Mutant by mutant: a minibinder against archaeal elongation factor 1-beta

Our target today is elongation factor 1-beta from Archaea, and we follow a small helical binder as its side chains are changed.

The target sequence: MAAQVIITFKIMPSSPEIDLKKIEKDAGKVLSKVGVIAKVETNPIAFGLKELLIYLVSDEAKGSPDEAEKELSKIKGVESVEIVDVRRTVEDEVKKFNK

The starting binder: SSVEREFFRFMYDAIARRSPTGRAVVKRMRRLFRRREMTLRELMEQALRDLRDIEGFDRRARRRLRRILRRV

Here is the predicted structure of the unmutated complex.
């Protein structure tokens, strides 16, 4: 059973008019190099801003999540990126995200 | 104005210094104010009503913001 981690990235757009689907697509290009995106959520915050949460399943020894975070911060329309959770998981937990 | 400076300094110290999310929210509030899309009163009232899960915006911070709001 392979040891995997679920890394949760929180991405804030610079304004409410920014297309979160475009950011998600661009983030996918960055994160697919590190792992598999298991889930994406959007949640309202305030003042019309919404957060984008991306749950990435990655091998524990693979890549630096900090470097992925830096790359995500360069995406047009992204105000901030933050890693808000890192959890070790097993194969069965990953399947819950893929439903 | 004095209340304007106090409000934005307070919000910066309370949440913007604590997290990237807090920084994004304060930047958004400043933009809304500069573009005259919201007044200081409207910004403070919406912050008290709607901000959730932002590091630093706890009960003490909310109480202090209410004191600033009374002056506008």
């Amino acid at each position: 059973m392979a040891a995997q981690v679920i890394i949760t990235f929180k991405i804030m757009p610079s304004s409410p008019e920014i297309d979160l689907k475009k950011i998600e697509k661009d983030a996918g290009k960055v994160l697919s190099k590190v792992g598999v995106i298991a889930k994406v959520e959007t949640n309202p915050i305030a003042f019309g801003l919404k957060e984008l949460l991306i749950y990435l399943v990655s091998d524990e020894a693979k890549g630096s999540p900090d470097e992925a975070e830096k790359e995500l911060s360069k995406i047009k329309g992204v105000e901030s990126v933050e890693i808000v959770d890192v959890r070790r998981t097993v194969e069965d937990e990953v399947k819950k995200f893929n439903k | 104005s004095s209340v304007e400076r106090e409000f934005f300094r307070f919000m910066y110290d309370a949440i913007a210094r604590r997290s990237p999310t807090g920084r994004a929210v304060v930047k958004r509030m400043r933009r809304l104010f500069r573009r005259r899309e919201m007044t200081l009163r409207e910004l403070m009232e919406q912050a008290l009503r709607d901000l959730r899960d932002i590091e630093g915006f706890d009960r003490r911070a909310r109480r202090r913001l209410r004191r600033i709001l009374r002056r506008v």

Every structure and every effect on binding in this talk is computed, read from a structure prediction model's view of the interface, and none of it has been measured.

The first mutant carries Phe33→Tyr, on helix 2 of the binder. The modelled interface holds level with the current lead, which at this point is the starting design, so the lead stays as it is. Phe33 has no steady contact with the target, and neither does Tyr33. The substitution adds a polar hydroxyl to an aromatic ring, and a likely reason it matters so little is that the ring is not touching the target in the first place.

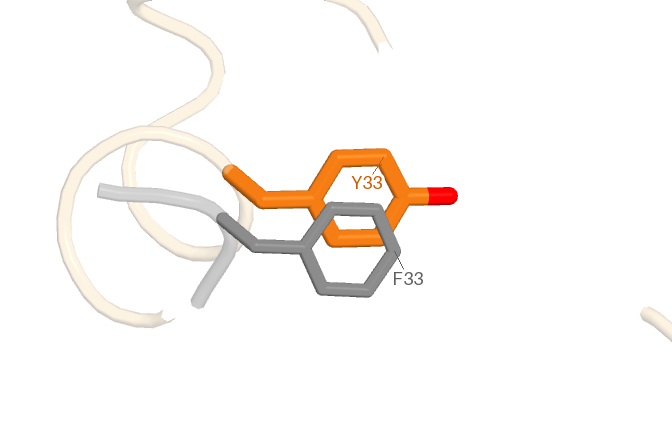
Close-up of Phe33→Tyr, with the old side chain in gray and the new one in orange; target residues would be blue, but none is close enough to be drawn. Each close-up shows one of several predicted models, with close polar atoms joined by dashes; some don't hold up in repeat predictions, and the text doesn't count them.

Next comes Ile54→Met, in a loop of the binder. This mutant is predicted to improve binding, and it becomes the current lead. The contacts offer little explanation. Ile54 only grazes the target's Ile45, and Met54 does much the same. Both side chains are hydrophobic, methionine being the more flexible, but nothing in the contacts shows where the gain comes from.

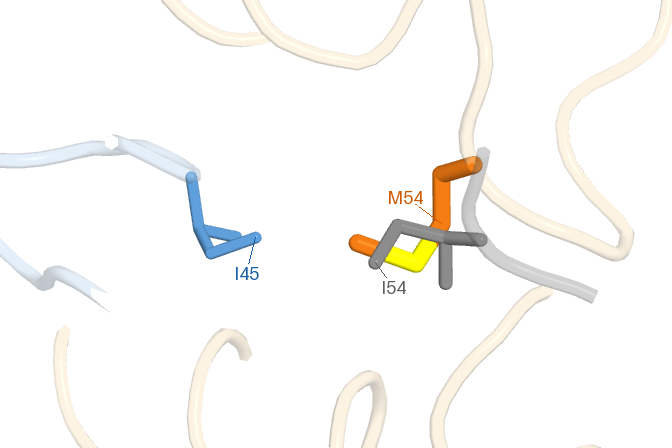
Close-up of Ile54→Met, with the target's Ile45.

Now a double mutant, Arg28→Phe on helix 2 together with Gln46→Met on helix 3. Binding is predicted to get worse, and the lead is kept. In the lead, Arg28 lies against the target's Pro16 and Leu49 and hydrogen-bonds to the backbone of Phe47. Phe28 touches plenty, namely Ser15, Pro16, Phe47 and Leu49, but it cannot replace that hydrogen bond. Residue 46 rests on the target's Phe47 before and after, while the binder's Leu32 loses its contact with Phe47. The lost polar interaction may be part of the cost, though the two substitutions were never separated.

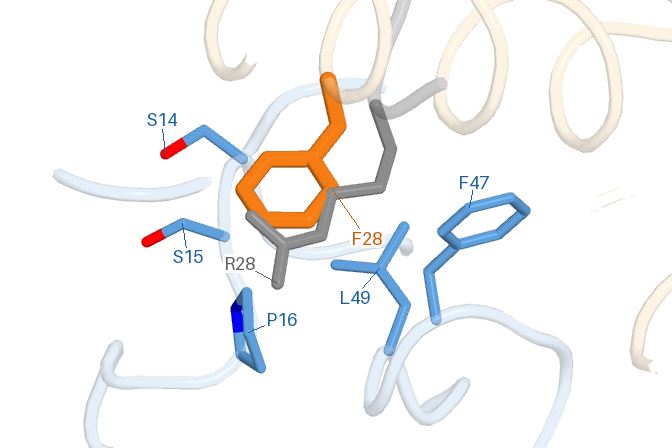
Close-up of Arg28→Phe, with the target's Ser14, Ser15, Pro16, Phe47 and Leu49.

The following mutant has a single substitution, Asp50→Met, near the end of helix 3. The modelled interface deteriorates badly, so Asp50 stays. What is striking is that the listed contact does not change: Asp50 sits against the target's Ala46, and so does Met50. Contact alone therefore does not account for the drop. What has gone is a negative charge, and it is reasonable to suspect that this position needs it.

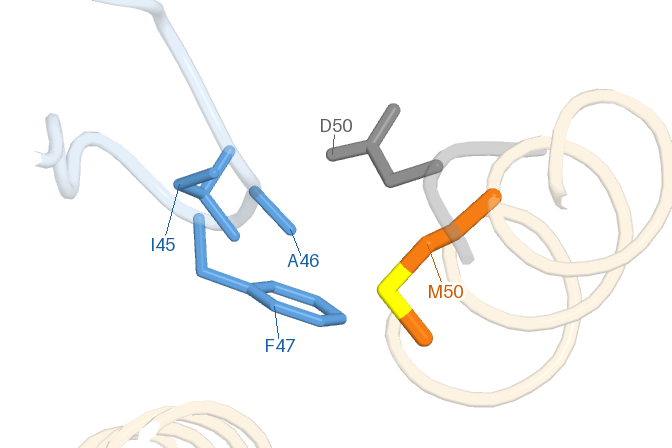
Close-up of Asp50→Met, with the target's Ile45, Ala46 and Phe47.

We turn to Lys27→Ala on helix 2, paired with Asp53→Gly in a loop. The pair is predicted to impair binding, and the lead carries on unchanged. Lys27 forms a salt bridge with the target's Glu79 and also lies against it. Ala27 has no charge and little reach, and is left only just within range of Glu79. The binder's Ala24 picks up a contact with Glu79, evidently not enough to compensate. Residue 53 has no steady target contact in either form. The lost salt bridge is the likelier cause, but the pairing leaves that open.

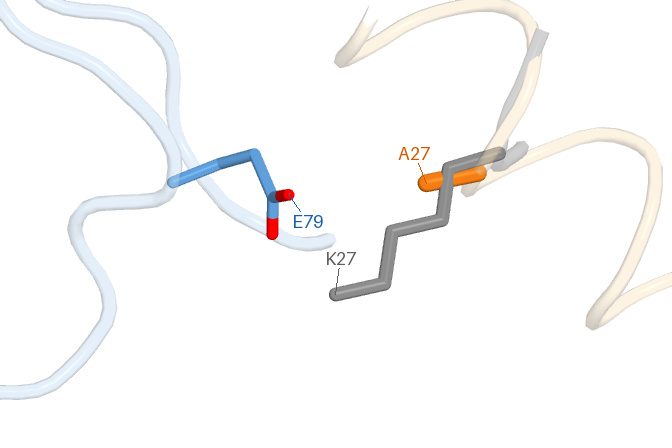
Close-up of Lys27→Ala, with the target's Glu79.

Asp50→Met now returns, this time alongside Met38→Tyr in a loop. Binding is predicted to be far weaker, and the lead is retained. In the lead, Met38 rests on the target's Phe47 and Asp50 on Ala46. For the mutant, the model cannot settle on a reliable placement of the binder, so there are no new contacts to interpret. Asp50→Met was already very costly alone, which means this result says little about Tyr38 itself.

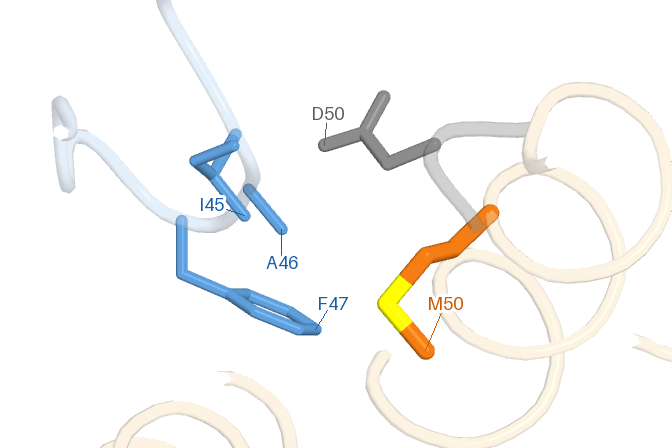
Close-up of Asp50→Met from this double mutant, with the target's Ile45, Ala46 and Phe47.

The next pair sits entirely on helix 2: Ala24→Leu and Arg28→Lys. The predicted interface suffers a large loss, and both residues revert. Leu24 keeps Ala24's contact with the target's Met12 and adds one with Glu79. Lys28 keeps its hold on Pro16 but loses Leu49 and the hydrogen bond to the backbone of Phe47. Nearby, Lys27 loses its salt bridge with Glu79 and Pro20 its contact with Glu82, while Thr21 gains a hydrogen bond to Lys10 and Arg23 a salt bridge to Glu79. One reading is that positive charge at 28 is not sufficient without arginine's other interactions, but the larger Leu24 may share the blame.

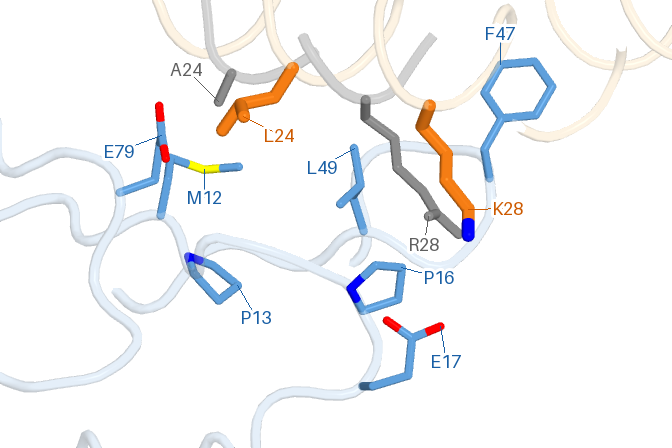
Close-up of Ala24→Leu and Arg28→Lys, with the target's Met12, Pro13, Pro16, Glu17, Phe47, Leu49 and Glu79.

Here is another double mutant, Val25→Phe on helix 2 with Leu43→Gln on helix 3. It is predicted to bind far less well, and the lead stands. Val25 and Leu43 both pack against the target's Phe47 in the lead. Once they are replaced, the model no longer gives a trustworthy arrangement of the two proteins. Exchanging a hydrophobic leucine for a polar glutamine, and a small valine for a bulky ring, could each disturb the packing, and this mutant cannot tell us which matters more.

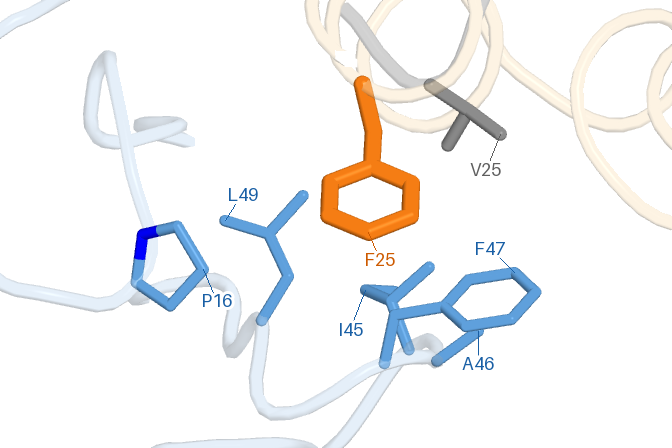
Close-up of Val25→Phe, with the target's Pro16, Ile45, Ala46, Phe47 and Leu49.

Position 24 comes up again, now alone, as Ala24→Val. The modelled interface improves, and this mutant becomes the current lead, with Val24 added to Met54. Ala24 touches the target's Met12; Val24 touches Met12 and Glu79 as well. Lys27 gives up its packing against Glu79 but keeps the salt bridge. A modest increase in hydrophobic size seems to suit the space here.

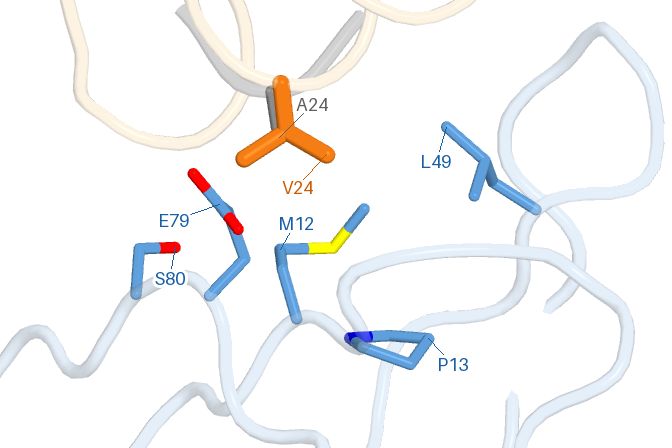
Close-up of Ala24→Val, with the target's Met12, Pro13, Leu49, Glu79 and Ser80.

On helix 3 we try Leu43→Lys. Predicted binding falls sharply, and Leu43 is kept. Leucine packs on the target's Phe47, whereas Lys43 has no steady contact with the target. The surroundings shift too. Arg28 exchanges its hydrogen bond to the Phe47 backbone for a salt bridge with Glu17, and Met38 and Gln46 let go of Phe47, even as Asp50 and Leu51 move onto it. A charged lysine appears to be a poor substitute for leucine beside this aromatic residue.

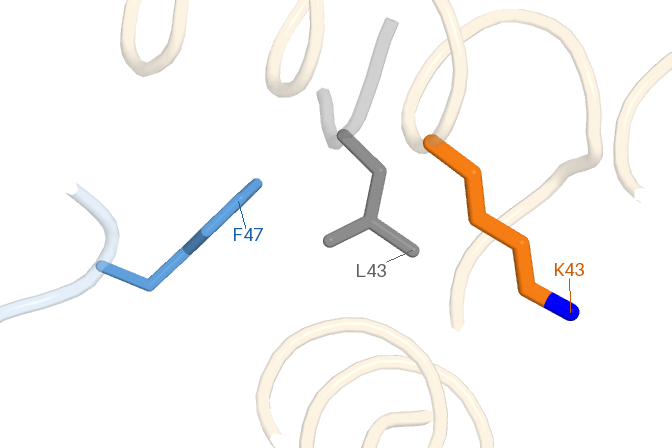
Close-up of Leu43→Lys, with the target's Phe47.

Arg23→Met is next, on helix 2. The prediction barely moves, and the current lead remains in place. Arg23 only skims the target's Glu79 and Ser80 in this lead, and Met23 has no steady contact at all. Elsewhere the binder's Val25 reaches Ala46 and its Ala47 reaches Phe47. Arginine could in principle pair with Glu79, but so loose a contact probably contributes little here.

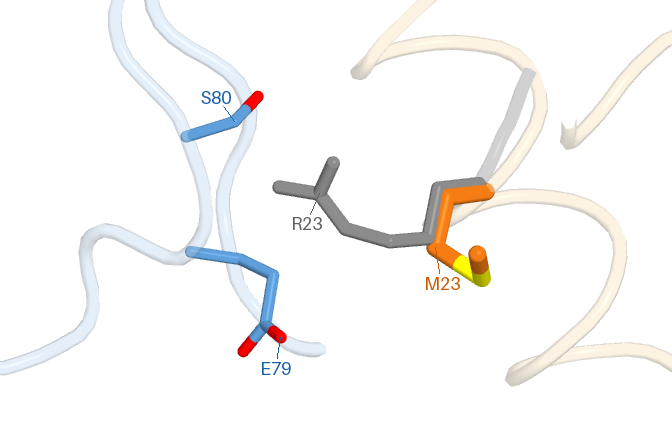
Close-up of Arg23→Met, with the target's Glu79 and Ser80.

Back at position 43, the substitution is Leu43→Glu. Its predicted binding is about equal to the lead's, so leucine stays. Glu43 still packs on the target's Phe47, as Leu43 does. That retained contact may be why this charged residue is tolerated where lysine was not, so charge by itself is not the problem at this position.

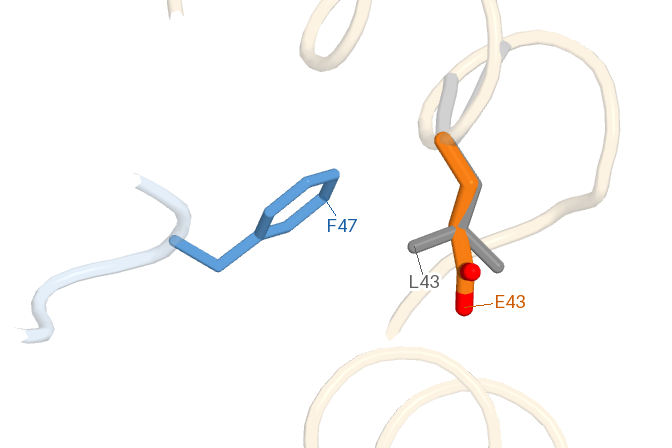
Close-up of Leu43→Glu, with the target's Phe47.

Position 24 is now enlarged once more, with Val24→Leu. This mutant is predicted to bind less well, and Val24 remains in the lead. Leu24 holds on to Met12 and Glu79 and adds Leu49, while Thr21 gains packing and a hydrogen bond with the target's Lys10. The contact list grows, yet the prediction worsens. Leucine may simply be too large for this spot, though the contacts do not prove it.

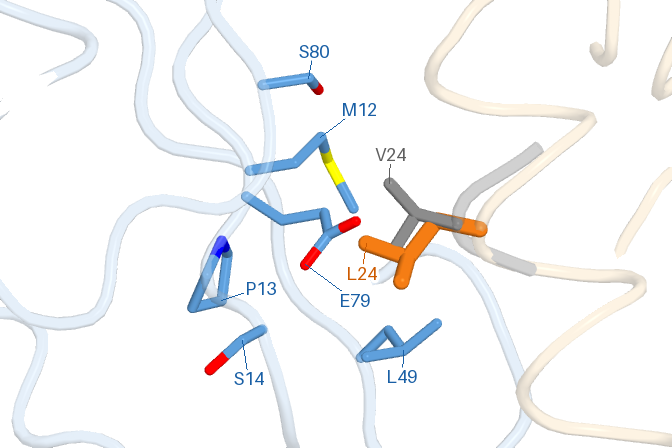
Close-up of Val24→Leu, with the target's Met12, Pro13, Ser14, Leu49, Glu79 and Ser80.

The next mutant combines Asp50→Glu on helix 3 with Asp58→Thr in a loop. The computed interface gets better, and both substitutions pass into the current lead. Asp50 rests on the target's Ala46; Glu50 does the same and also hydrogen-bonds to the backbone of Phe47. The binder's Ala47 gains a contact with Phe47. Residue 58 has no steady target contact before or after. The longer acidic side chain is a plausible source of the gain, but Thr58 was not tested separately.

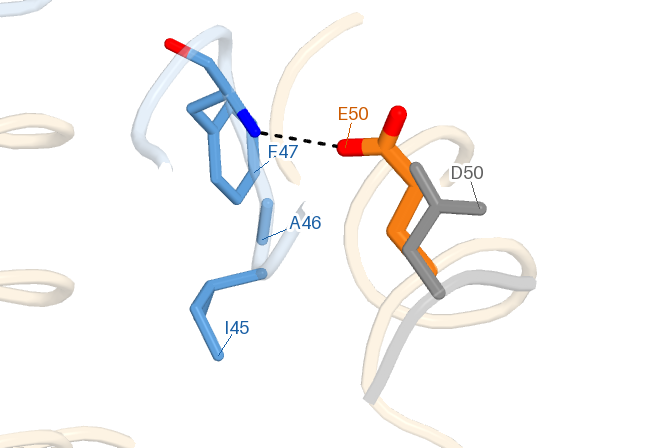
Close-up of Asp50→Glu, with the target's Ile45, Ala46 and Phe47.

Leu43→Phe puts an aromatic ring at position 43. Binding is predicted to drop severely, and the lead keeps its leucine. Phe43 still packs on the target's Phe47, so the direct contact survives. What disappears is Arg28's hydrogen bond to the Phe47 backbone, along with Ala47's contact with Phe47. The bulkier ring perhaps disturbs its neighbors.

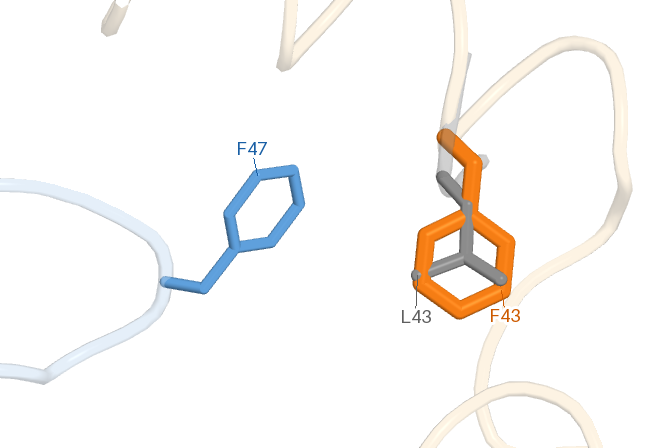
Close-up of Leu43→Phe, with the target's Phe47.

Then come Lys27→Ala on helix 2 and Glu50→Trp on helix 3, together. The modelled interface is very much poorer, and neither substitution is kept. Lys27's salt bridge with Glu79 vanishes, and Ala27 has no steady target contact. Trp50 packs on Ile45 and Ala46 but loses Glu50's hydrogen bond to the Phe47 backbone. Gln46 forms one there instead, while Ala47 lets go of Phe47 and Leu51 of Ala46. Losing two charged side chains at once is a likely burden, though how the cost divides is unknown.

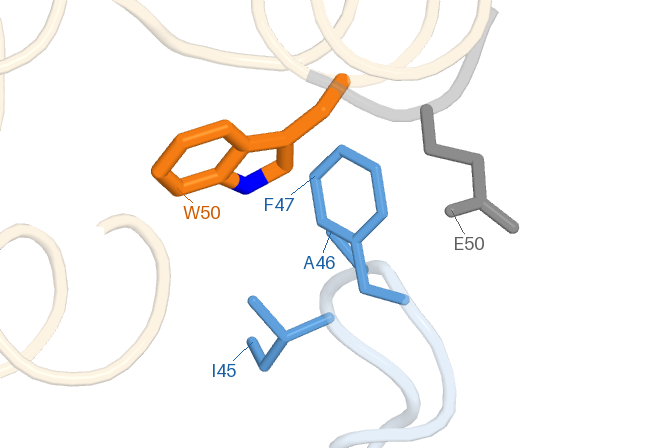
Close-up of Glu50→Trp, with the target's Ile45, Ala46 and Phe47.

That was the last mutant, so the best design overall is the lead that came out of the Asp50→Glu, Asp58→Thr pair. It differs from the start by Ala24→Val, Asp50→Glu, Ile54→Met and Asp58→Thr, and its binding is predicted to be far better than the starting design's.

The final binder: SSVEREFFRFMYDAIARRSPTGRVVVKRMRRLFRRREMTLRELMEQALRELRDMEGFTRRARRRLRRILRRV

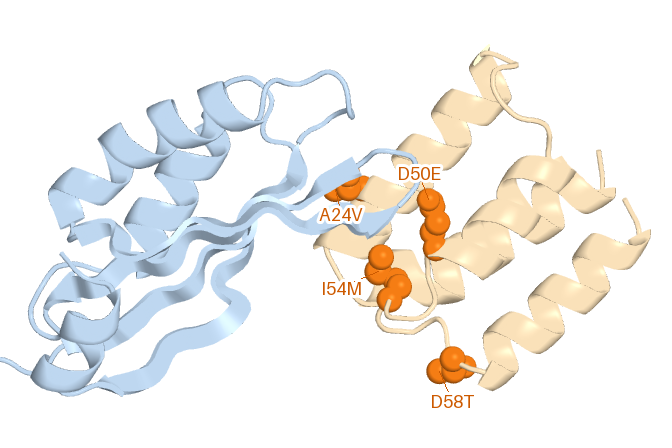
The whole final complex, target in pale blue and binder in pale orange, with the side chains that differ from the start shown as orange spheres.

So what does this target want from a binder, as far as the predictions go? At its center is the target's Phe47. The final model surrounds it with mostly hydrophobic side chains, Val25, Met29, Leu32, Met38, Leu43 and Ala47, plus Gln46. At 43 the predictions favor leucine, tolerate glutamate, and argue against lysine and phenylalanine, so keeping contact with Phe47 is not enough.

Around that center, polar partners matter. The predictions favor an acid at 50, with glutamate looking better than aspartate, although that gain arrived together with Thr58. Methionine there is costly even alone. At 28 they favor arginine, which combines packing on Pro16 and Leu49 with a hydrogen bond to the Phe47 backbone; phenylalanine and lysine both did worse, each in a pair. At 27, lysine's salt bridge with Glu79 looks worth keeping, since alanine appeared only in losing pairs. Arg23 also bridges to Glu79 in the final model, but replacing it made little difference in an earlier lead.

At 24, beside Met12 and Glu79, valine is favored over both alanine and leucine, so fill that space without overfilling it. Methionine at 54 is favored too, for reasons the contacts do not reveal. Above all, avoid judging a substitution by how much it touches: several of these mutants kept or gained contacts and were still predicted to bind worse.